# Side-chain substitutions in a minibinder against a glutaredoxin family protein

The starting design was a helical minibinder of 85 residues, positioned with its third and fourth helices against the target, a glutaredoxin family protein. All structures and binding outcomes described here were predicted computationally rather than measured.

Target sequence: MKERMETTKVPGENKKHRVLMYAISTCPWCKKAKKFLIDNNIEYEYIDIDLCDEEDQQKIRKDILMRGRQLIYPMIIIDEKIYSNPHEDELMAALES

Starting binder sequence: SKKKLKKLRRRLLRERAYKIGKDEGDRLKAGDPDAPEDAKEKAEELLEEAPDDIVVSNFAQHVVERIEDQGPEDVKESGEDIANQ

Structure prediction before any mutation:
Amino acid sequence: MKERMETTKVPGENKKHRVLMYAISTCPWCKKAKKFLIDNNIEYEYIDIDLCDEEDQQKIRKDILMRGRQLIYPMIIIDEKIYSNPHEDELMAALES
Amino acid sequence: SKKKLKKLRRRLLRERAYKIGKDEGDRLKAGDPDAPEDAKEKAEELLEEAPDDIVVSNFAQHVVERIEDQGPEDVKESGEDIANQ
């Protein structure tokens, strides 16, 4: 049985999509993505993988690789589709669809 | 000890990331046409040496894959953020 990792949940009025971010807490690209989601009132959750223990980091790494992506953060999962460090226009398009 | 040596190596790798971000970011801002390829080369070396360091490898991967899409301030800021850990 796969154990679920705890996430940080960020409230937002827009709940149209289920949004999960794998981030690095000190990464400016991750910070910009978090700010973008907040500024657009998107409900989302995230995990700062650099703050996780090694076991949880490996679970996240395995999840990303099983989805066929390189390890480049932030990784944003929107309704089962994963985006590797998406540009804001790509992210907005995914969130509006 | 192994623990102290691992911690020192981690710090040195992060200082390299900082230096790449600063030096190549400044060259990008100045319009140096060689800066993108030079930054990629240095970042690839960093990836080879630190594949297990998620902070350093993520910075290096961004340089390798996305430097032409990023502004010089983003590259420099990421290096600075790494050094301040």
């Amino acid at each position: 049985m796969k154990e679920r990792m705890e996430t940080t949940k960020v409230p937002g009025e827009n709940k149209k999509h289920r949004v999960l971010m794998y981030a690095i807490s000190t990464c400016p690209w991750c910070k910009k993505a978090k700010k973008f989601l907040i500024d657009n009132n998107i409900e989302y959750e995230y995990i700062d993988i650099d703050l996780c223990d090694e076991e949880d980091q490996q679970k996240i790494r395995k999840d990303i690789l099983m989805r066929g992506r390189q390890l480049i953060y932030p990784m944003i999962i929107i309704d089962e589709k994963i985006y590797s460090n998406p540009h804001e226009d790509e992210l907005m398009a995914a969130l509006e669809s | 000890s192994k623990k102290k040596l691992k911690k020192l190596r981690r710090r040195l790798l992060r200082e390299r990331a900082y230096k790449i971000g600063k030096d190549e970011g400044d060259r990008l801002k100045a319009g140096d046409p060689d800066a993108p390829e030079d930054a990629k080369e240095k970042a690839e070396e960093l990836l080879e040496e630190a594949p297990d360091d998620i902070v350093v490898s993520n910075f290096a991967q961004h340089v390798v894959e996305r430097i032409e899409d990023q502004g010089p301030e983003d590259v420099k800021e990421s290096g600075e953020d790494i050094a301040n850990q």

Residues belong to the binder unless identified as the target's. On helix 3, I54 rested against target I49 and D50, and Q61 against target I72. N58 lay against target I24 and Y73, H62 met target W29, I72 and N85, and both hydrogen-bonded to the backbone of target Y73. R66 bonded to the backbone of target N85, and Q70, in the following loop, to target W29. On helix 4, S78 sat against target P28 and W29, while D74 and D81 formed salt bridges with target K32 and K31, respectively. The terminal Q85 hydrogen-bonded to target T26.

Each variant was made from, and compared with, the best design so far, termed the baseline.

## 1. Q61K/D81S

The model suggested that Q61K/D81S had little effect on recognition of the target, so the starting design remained the baseline. K61 kept the contact with target I72 and added a hydrogen bond to the backbone of target L71, while S81 gave up the salt bridge to target K31. The changes may have cancelled, or neither mattered much.

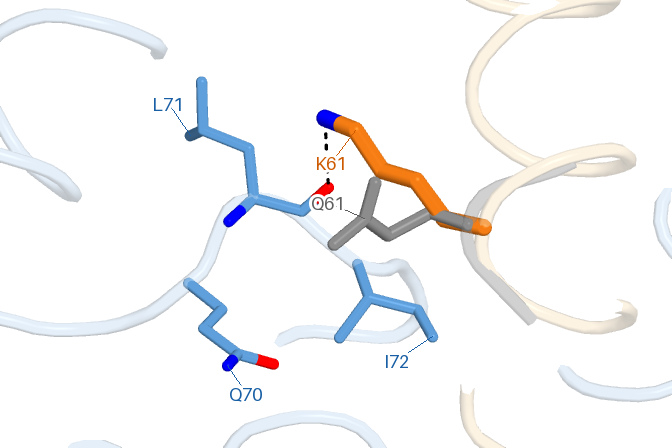
Q61K beside target Q70, L71 and I72, with the old side chain in gray, the new one in orange and target residues in blue. The close-ups each come from a single predicted structure, whose polar contacts are dashed; the text goes by what most predictions agree on, which may be fewer bonds.

## 2. R66S/Q70F

R66S/Q70F left the binder about as sticky toward the target in the prediction, and was not retained. The short S66 no longer reached target N85, and F70 still lay against target W29 but could not hydrogen-bond to it. Neither lost bond appeared essential in this setting.

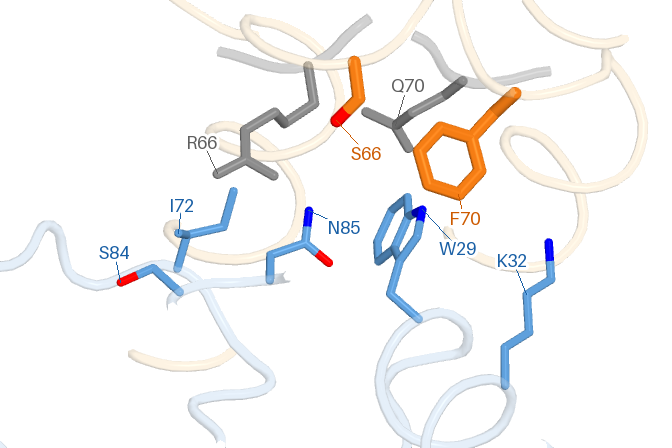
R66S/Q70F with target W29, K32, I72, S84 and N85.

## 3. N58S/H62E

N58S/H62E made for a far worse predicted binder and was discarded. Both original helix 3 residues had bonded to the backbone of target Y73, and the variant could not be placed reliably. Serine may have been too short, or glutamate a poor replacement for a ring beside target W29.

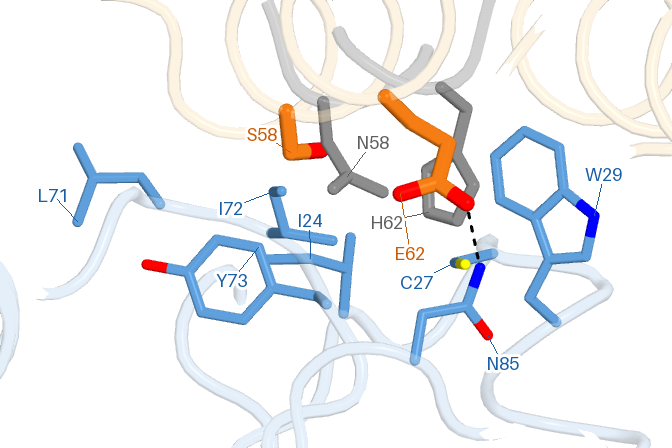
N58S/H62E with target I24, W29, I72, Y73 and N85.

## 4. F59I/E65R

Under F59I/E65R, computed affinity held roughly steady, and the baseline stood. On helix 3, I59 settled against target W29, which phenylalanine had only grazed. R65 replaced a marginal contact with packing against target I72 and a hydrogen bond to target S84. Losses elsewhere, including the contact between S78 and target W29, may have offset these additions.

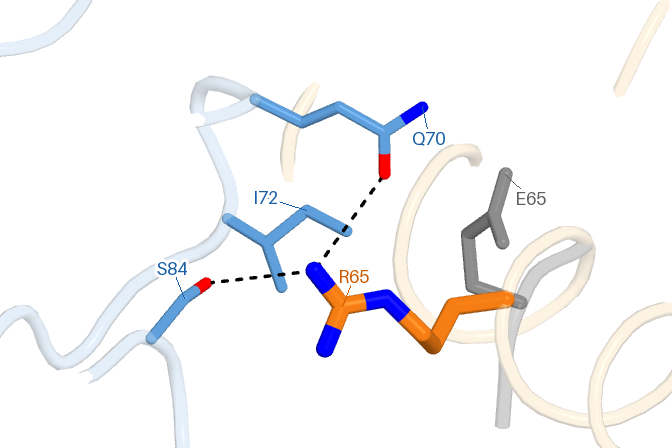
E65R with target Q70, I72 and S84.

## 5. P51E/R66F

The binder bearing P51E/R66F was predicted to engage the target more tightly than the baseline, and replaced it. Loop position 51 made no persistent contact before or after. F66 exchanged arginine's hydrogen bond for packing against target I72 and N85. An aromatic ring covering the nonpolar isoleucine was a plausible source of the gain, although neither substitution was tested alone.

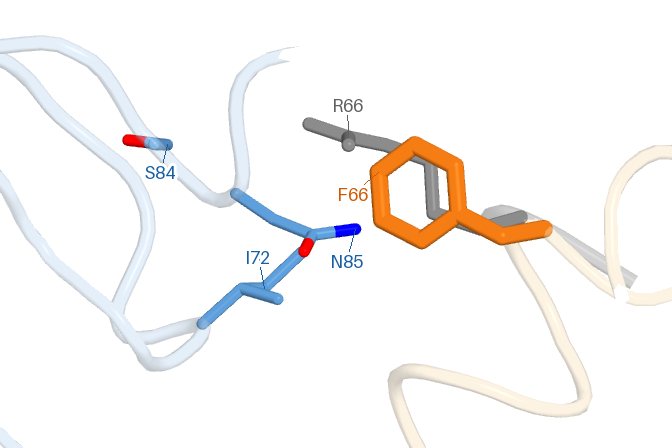
R66F with target I72, S84 and N85.

## 6. N58D/H62D

N58D/H62D was predicted to be severely detrimental to binding and was rejected. No dependable arrangement of the complex emerged. Unlike asparagine and histidine, a charged aspartate side chain cannot donate a hydrogen bond, and burying two carboxylates near the backbone of target Y73 would probably be costly.

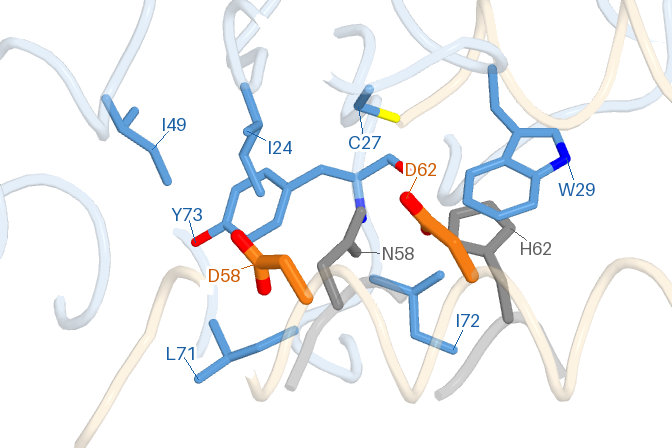
N58D/H62D laid onto the baseline pose, with target I24, W29, I72 and Y73.

## 7. K19E/Q61Y/S78W

Modelling suggested that K19E/Q61Y/S78W hindered recognition of the target, and the baseline was kept. Y61 touched target L71 as well as I72, and W78 added target C27 to serine's contacts with target P28 and W29. Position 19, on helix 1, reversed its charge but stayed out of contact. The broader packing did not explain the decline.

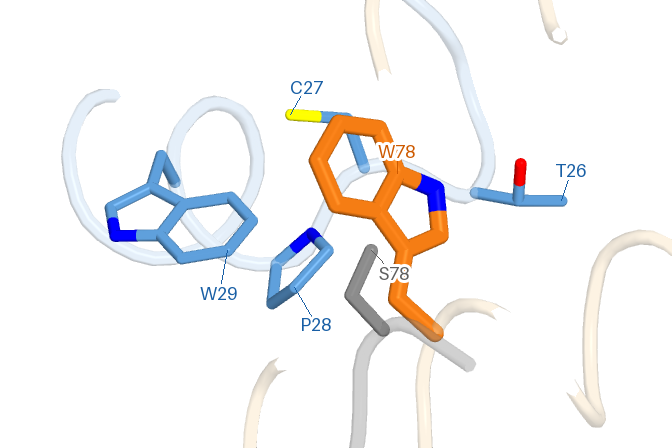
S78W with target T26, C27, P28 and W29.

## 8. I54P/V55S/S78W

I54P/V55S/S78W rendered the modelled binder stickier toward the target, and all three substitutions were carried forward. P54, early in helix 3 where proline is more easily accommodated, kept target I49 and traded a contact with target Y73 for target Q57. Position 55 stayed peripheral, and W78 again covered target C27, P28 and W29.

Elsewhere, K6 and E51 gained salt bridges to target E54 and R61, respectively, and E65 bonded to target Q70, while binder Q70, D74 and Q85 lost polar contacts. Since S78W also occurred in the preceding variant, its companions evidently made the difference between the two outcomes.

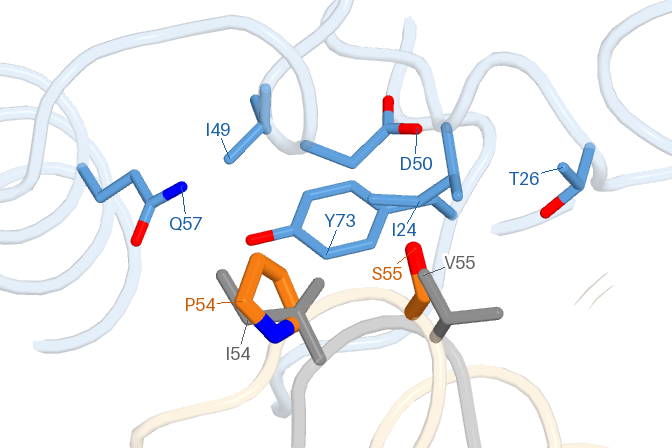
I54P/V55S with target I24, T26, I49, D50, Q57 and Y73.

## 9. D52A/H62Q/E65H

D52A/H62Q/E65H yielded a much poorer binder in the prediction and was dropped. In the baseline, loop residue D52 had only brushed target Q57, whereas H62 engaged target W29, I72 and Y73, and E65 bonded to target Q70. The variant's placement was too uncertain to interpret, but the loss of H62 was a feature shared with the earlier steep declines.

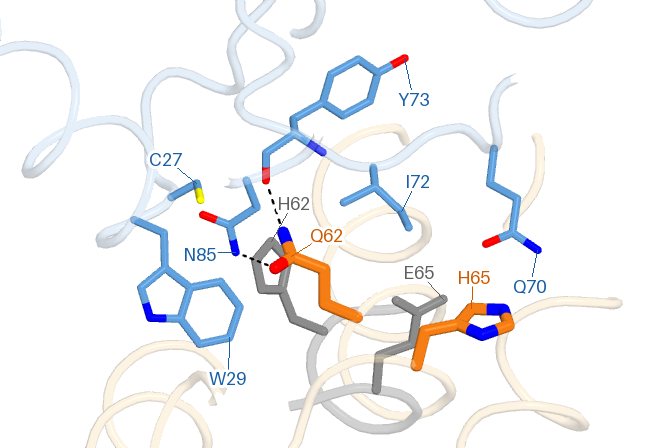
H62Q/E65H with target W29, Q70, I72 and Y73.

## 10. E51S/D81P

With E51S/D81P, predicted affinity went down, leaving the baseline in place. S51 lost the salt bridge to target R61, P81 lost contact with target T26, and the bridge from K6 to target E54 also disappeared. Removing the charge at 51 may have mattered, as may putting proline into helix 4 at a position where serine had been tolerated.

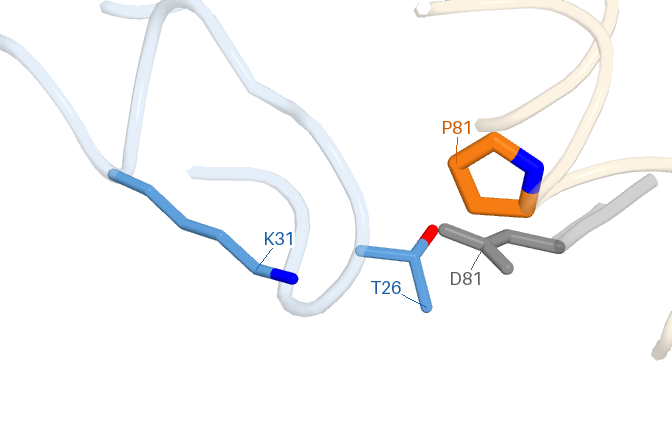
D81P with target T26 and K31.

## 11. P54N/N58V/H62W

The binder carrying P54N/N58V/H62W was expected to hold the target far less tightly than the baseline, and was set aside. Its position could not be established, so the fate of the contacts with target I49 and Q57 was unknown. Valine's side chain cannot reproduce the hydrogen bond from N58 to target Y73, and tryptophan may have fitted poorly into the site of H62.

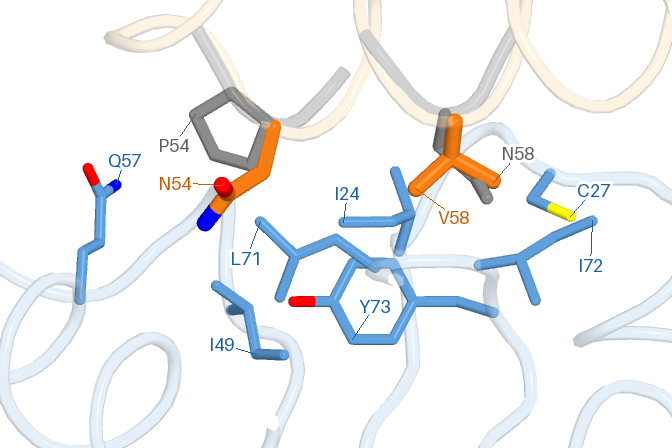
P54N/N58V laid onto the baseline pose, with target I24, I49, Q57 and Y73.

## 12. K40R/E65L

K40R/E65L was predicted to benefit binding, and this variant became the baseline. Position 40, on helix 2, remained out of contact. L65 surrendered the hydrogen bond to target Q70 and only skimmed target Q70 and I72. Removing a charge near the isoleucine might have helped, but the contacts offered no clear explanation.

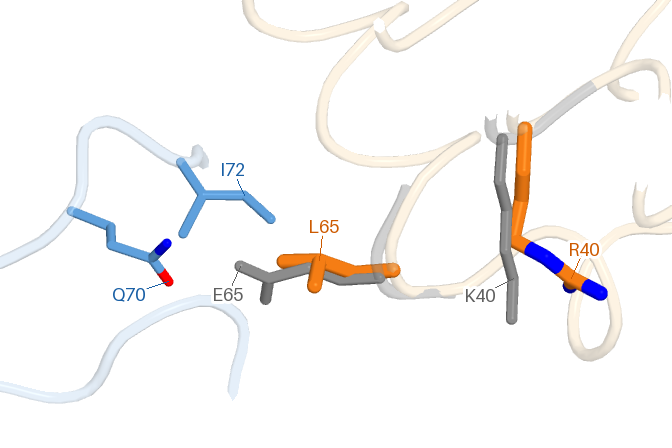
K40R/E65L, shown with target Q70 and I72.

## 13. L65F/I82Q

The model indicated that L65F/I82Q greatly hindered recognition, and it was not adopted. Both positions had been marginal, but F65 now packed against target I72, and Q82, on helix 4, hydrogen-bonded to target T26. Meanwhile, E51 lost its bridge to target R61, P54 left target Q57, and D81 left target T26. The new contacts may have come at the expense of the wider fit.

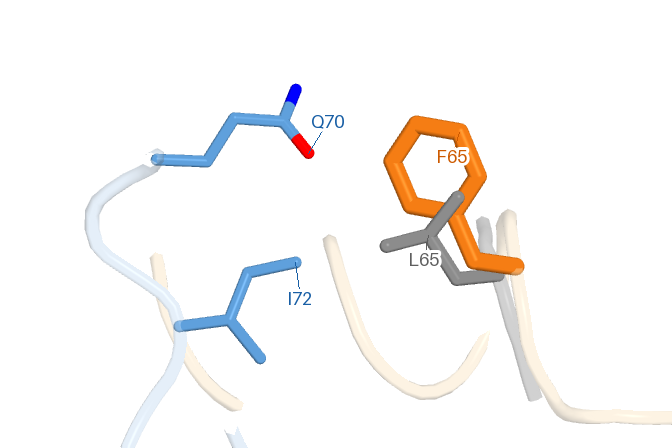
L65F with target Q70 and I72.

## 14. K6R/E51D

K6R/E51D made the binder less sticky in the model and was not kept. Both charges were conserved, yet both salt bridges vanished. R6, on helix 1, no longer engaged target E54, and D51 held target R61 only by a backbone hydrogen bond. Side-chain length and shape therefore seemed to matter as well as charge.

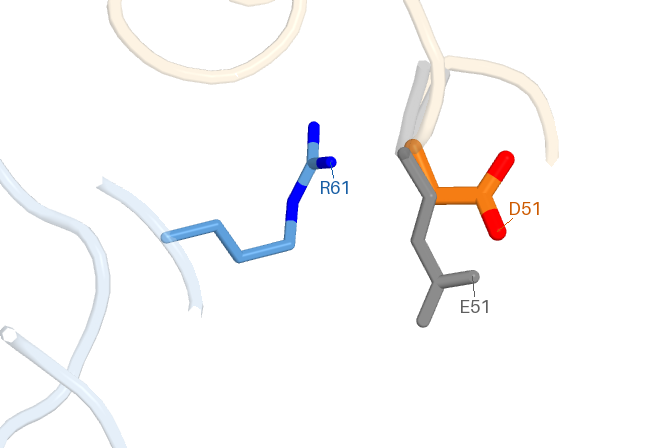
E51D with target R61.

## 15. Q61R/W78Y/Q85W

Q61R/W78Y/Q85W made for a weaker predicted binder, so the baseline was unchanged. R61 shifted from target I72 to target L71, bonding to its backbone. Y78 kept target W29 but lost target C27 and P28, and W85 forfeited the hydrogen bonds that glutamine by then made to target S25 and D50. These losses plausibly outweighed new salt bridges from E77 and D81 to target K32.

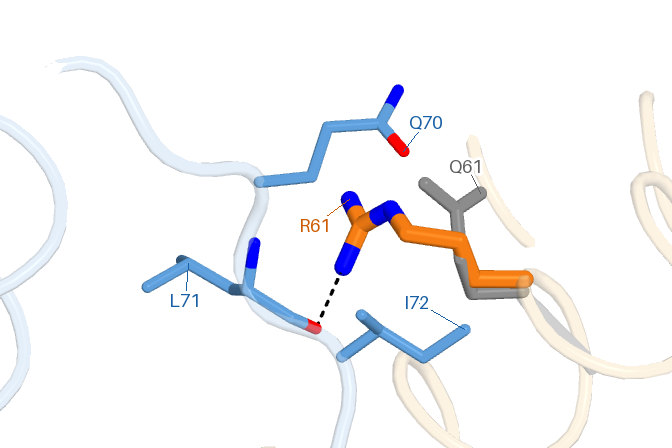
Q61R with target Q70, L71 and I72.

## 16. E24F/Q61Y/I67G

Under E24F/Q61Y/I67G, computed affinity went up, and the substitutions entered the baseline. Positions 24 (helix 1) and 67 (helix 3) made no lasting target contact in either form. Where glutamine had met only target I72, Y61 spread across target Q70, L71 and I72. Binder Q70 regained its hydrogen bond to target W29, D74 recovered its bridge to target K32, and W78 reached target T26, although H62 and F66 lost target I72.

The broad ring may suit this loop, but Q61Y had also been part of the unfavorable variant 7, so it could not be credited alone.

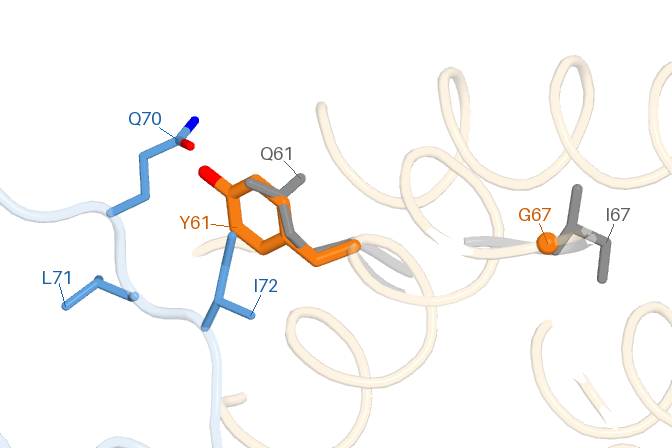
Q61Y/I67G with target Q70, L71 and I72.

## 17. E51W/H62Q

The E51W/H62Q binder was predicted to engage the target far less tightly than the baseline and was discarded. W51 lost the backbone hydrogen bond to target R61. Q62 preserved the contact with target W29 and the bond to target Y73, but both it and F66 parted from target N85. Together with variant 9, this suggested that hydrogen bonding alone could not substitute for the histidine ring.

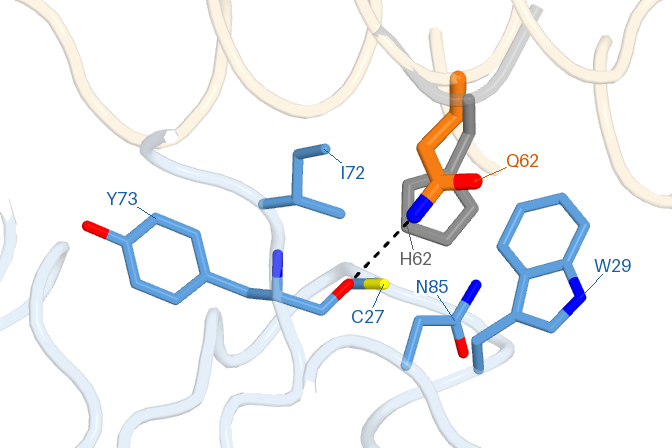
H62Q with target W29, I72, Y73 and N85.

## 18. H62Y/Q85Y

H62Y/Q85Y was predicted to be highly detrimental to binding and was not retained. Y62 kept its hold on target W29 and Y73 and hydrogen-bonded to target N85, while binder Y85 lost the bonds to target S25 and D50. As in variant 17, Y61 left target L71, F66 left target N85, and D69 left target W29. The repetition suggested that replacing H62 disturbed the surrounding packing.

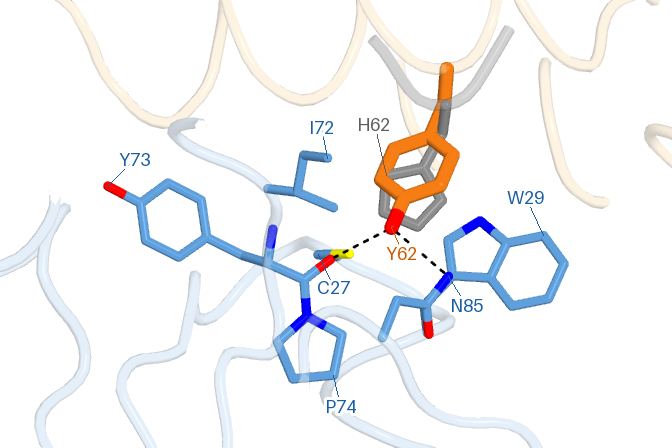
H62Y with target W29, I72, Y73, P74 and N85.

## The resulting design and the target's preferences

Variant 16 was the best design overall and was predicted to bind far better than the start, with a confidently modelled interface. It carried E24F/K40R/P51E/I54P/V55S/Q61Y/E65L/R66F/I67G/S78W.

Final binder sequence: SKKKLKKLRRRLLRERAYKIGKDFGDRLKAGDPDAPEDAREKAEELLEEAEDDPSVSNFAYHVVLFGEDQGPEDVKEWGEDIANQ

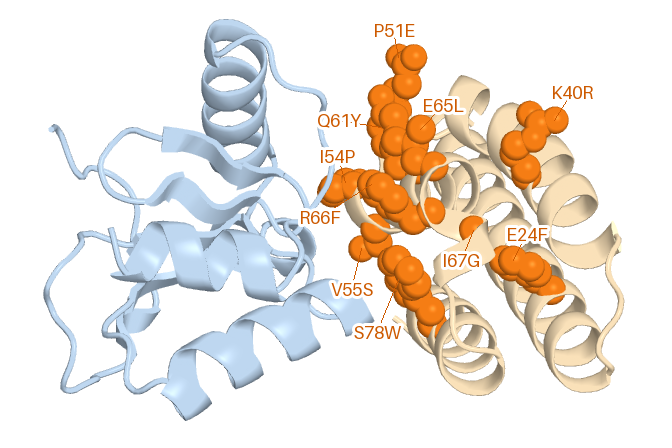
The whole final complex, with the target in pale blue, the binder in pale orange and side chains that differ from the start as orange spheres.

Because substitutions were always made in groups, preferences at single positions remained inferences. The predictions most consistently favored keeping H62, a compact ring able to pack against target W29 while bonding to the backbone of target Y73. Every variant that replaced it fared far worse. N58 offered a small amide to the same backbone, although it was never changed independently of H62.

Around this polar center, the favored design placed rings: P54 against target I49 and Q57, Y61 along target Q70 to I72, F66 against target N85, and W78 across target T26 to W29. Leucine occupied the marginal position 65. The edges were polar, with E51 facing target R61, D74 paired with target K32, and the amide of Q85 bonding to target S25 and D50.

The predictions disfavored variants with acids at 58 and 62, replacements for glutamate at 51, proline at 81, aromatic residues at 85, or the L65F/I82Q pair. Overall, they favored broader packing that preserved the central hydrogen bonds and kept polar partners at the edges.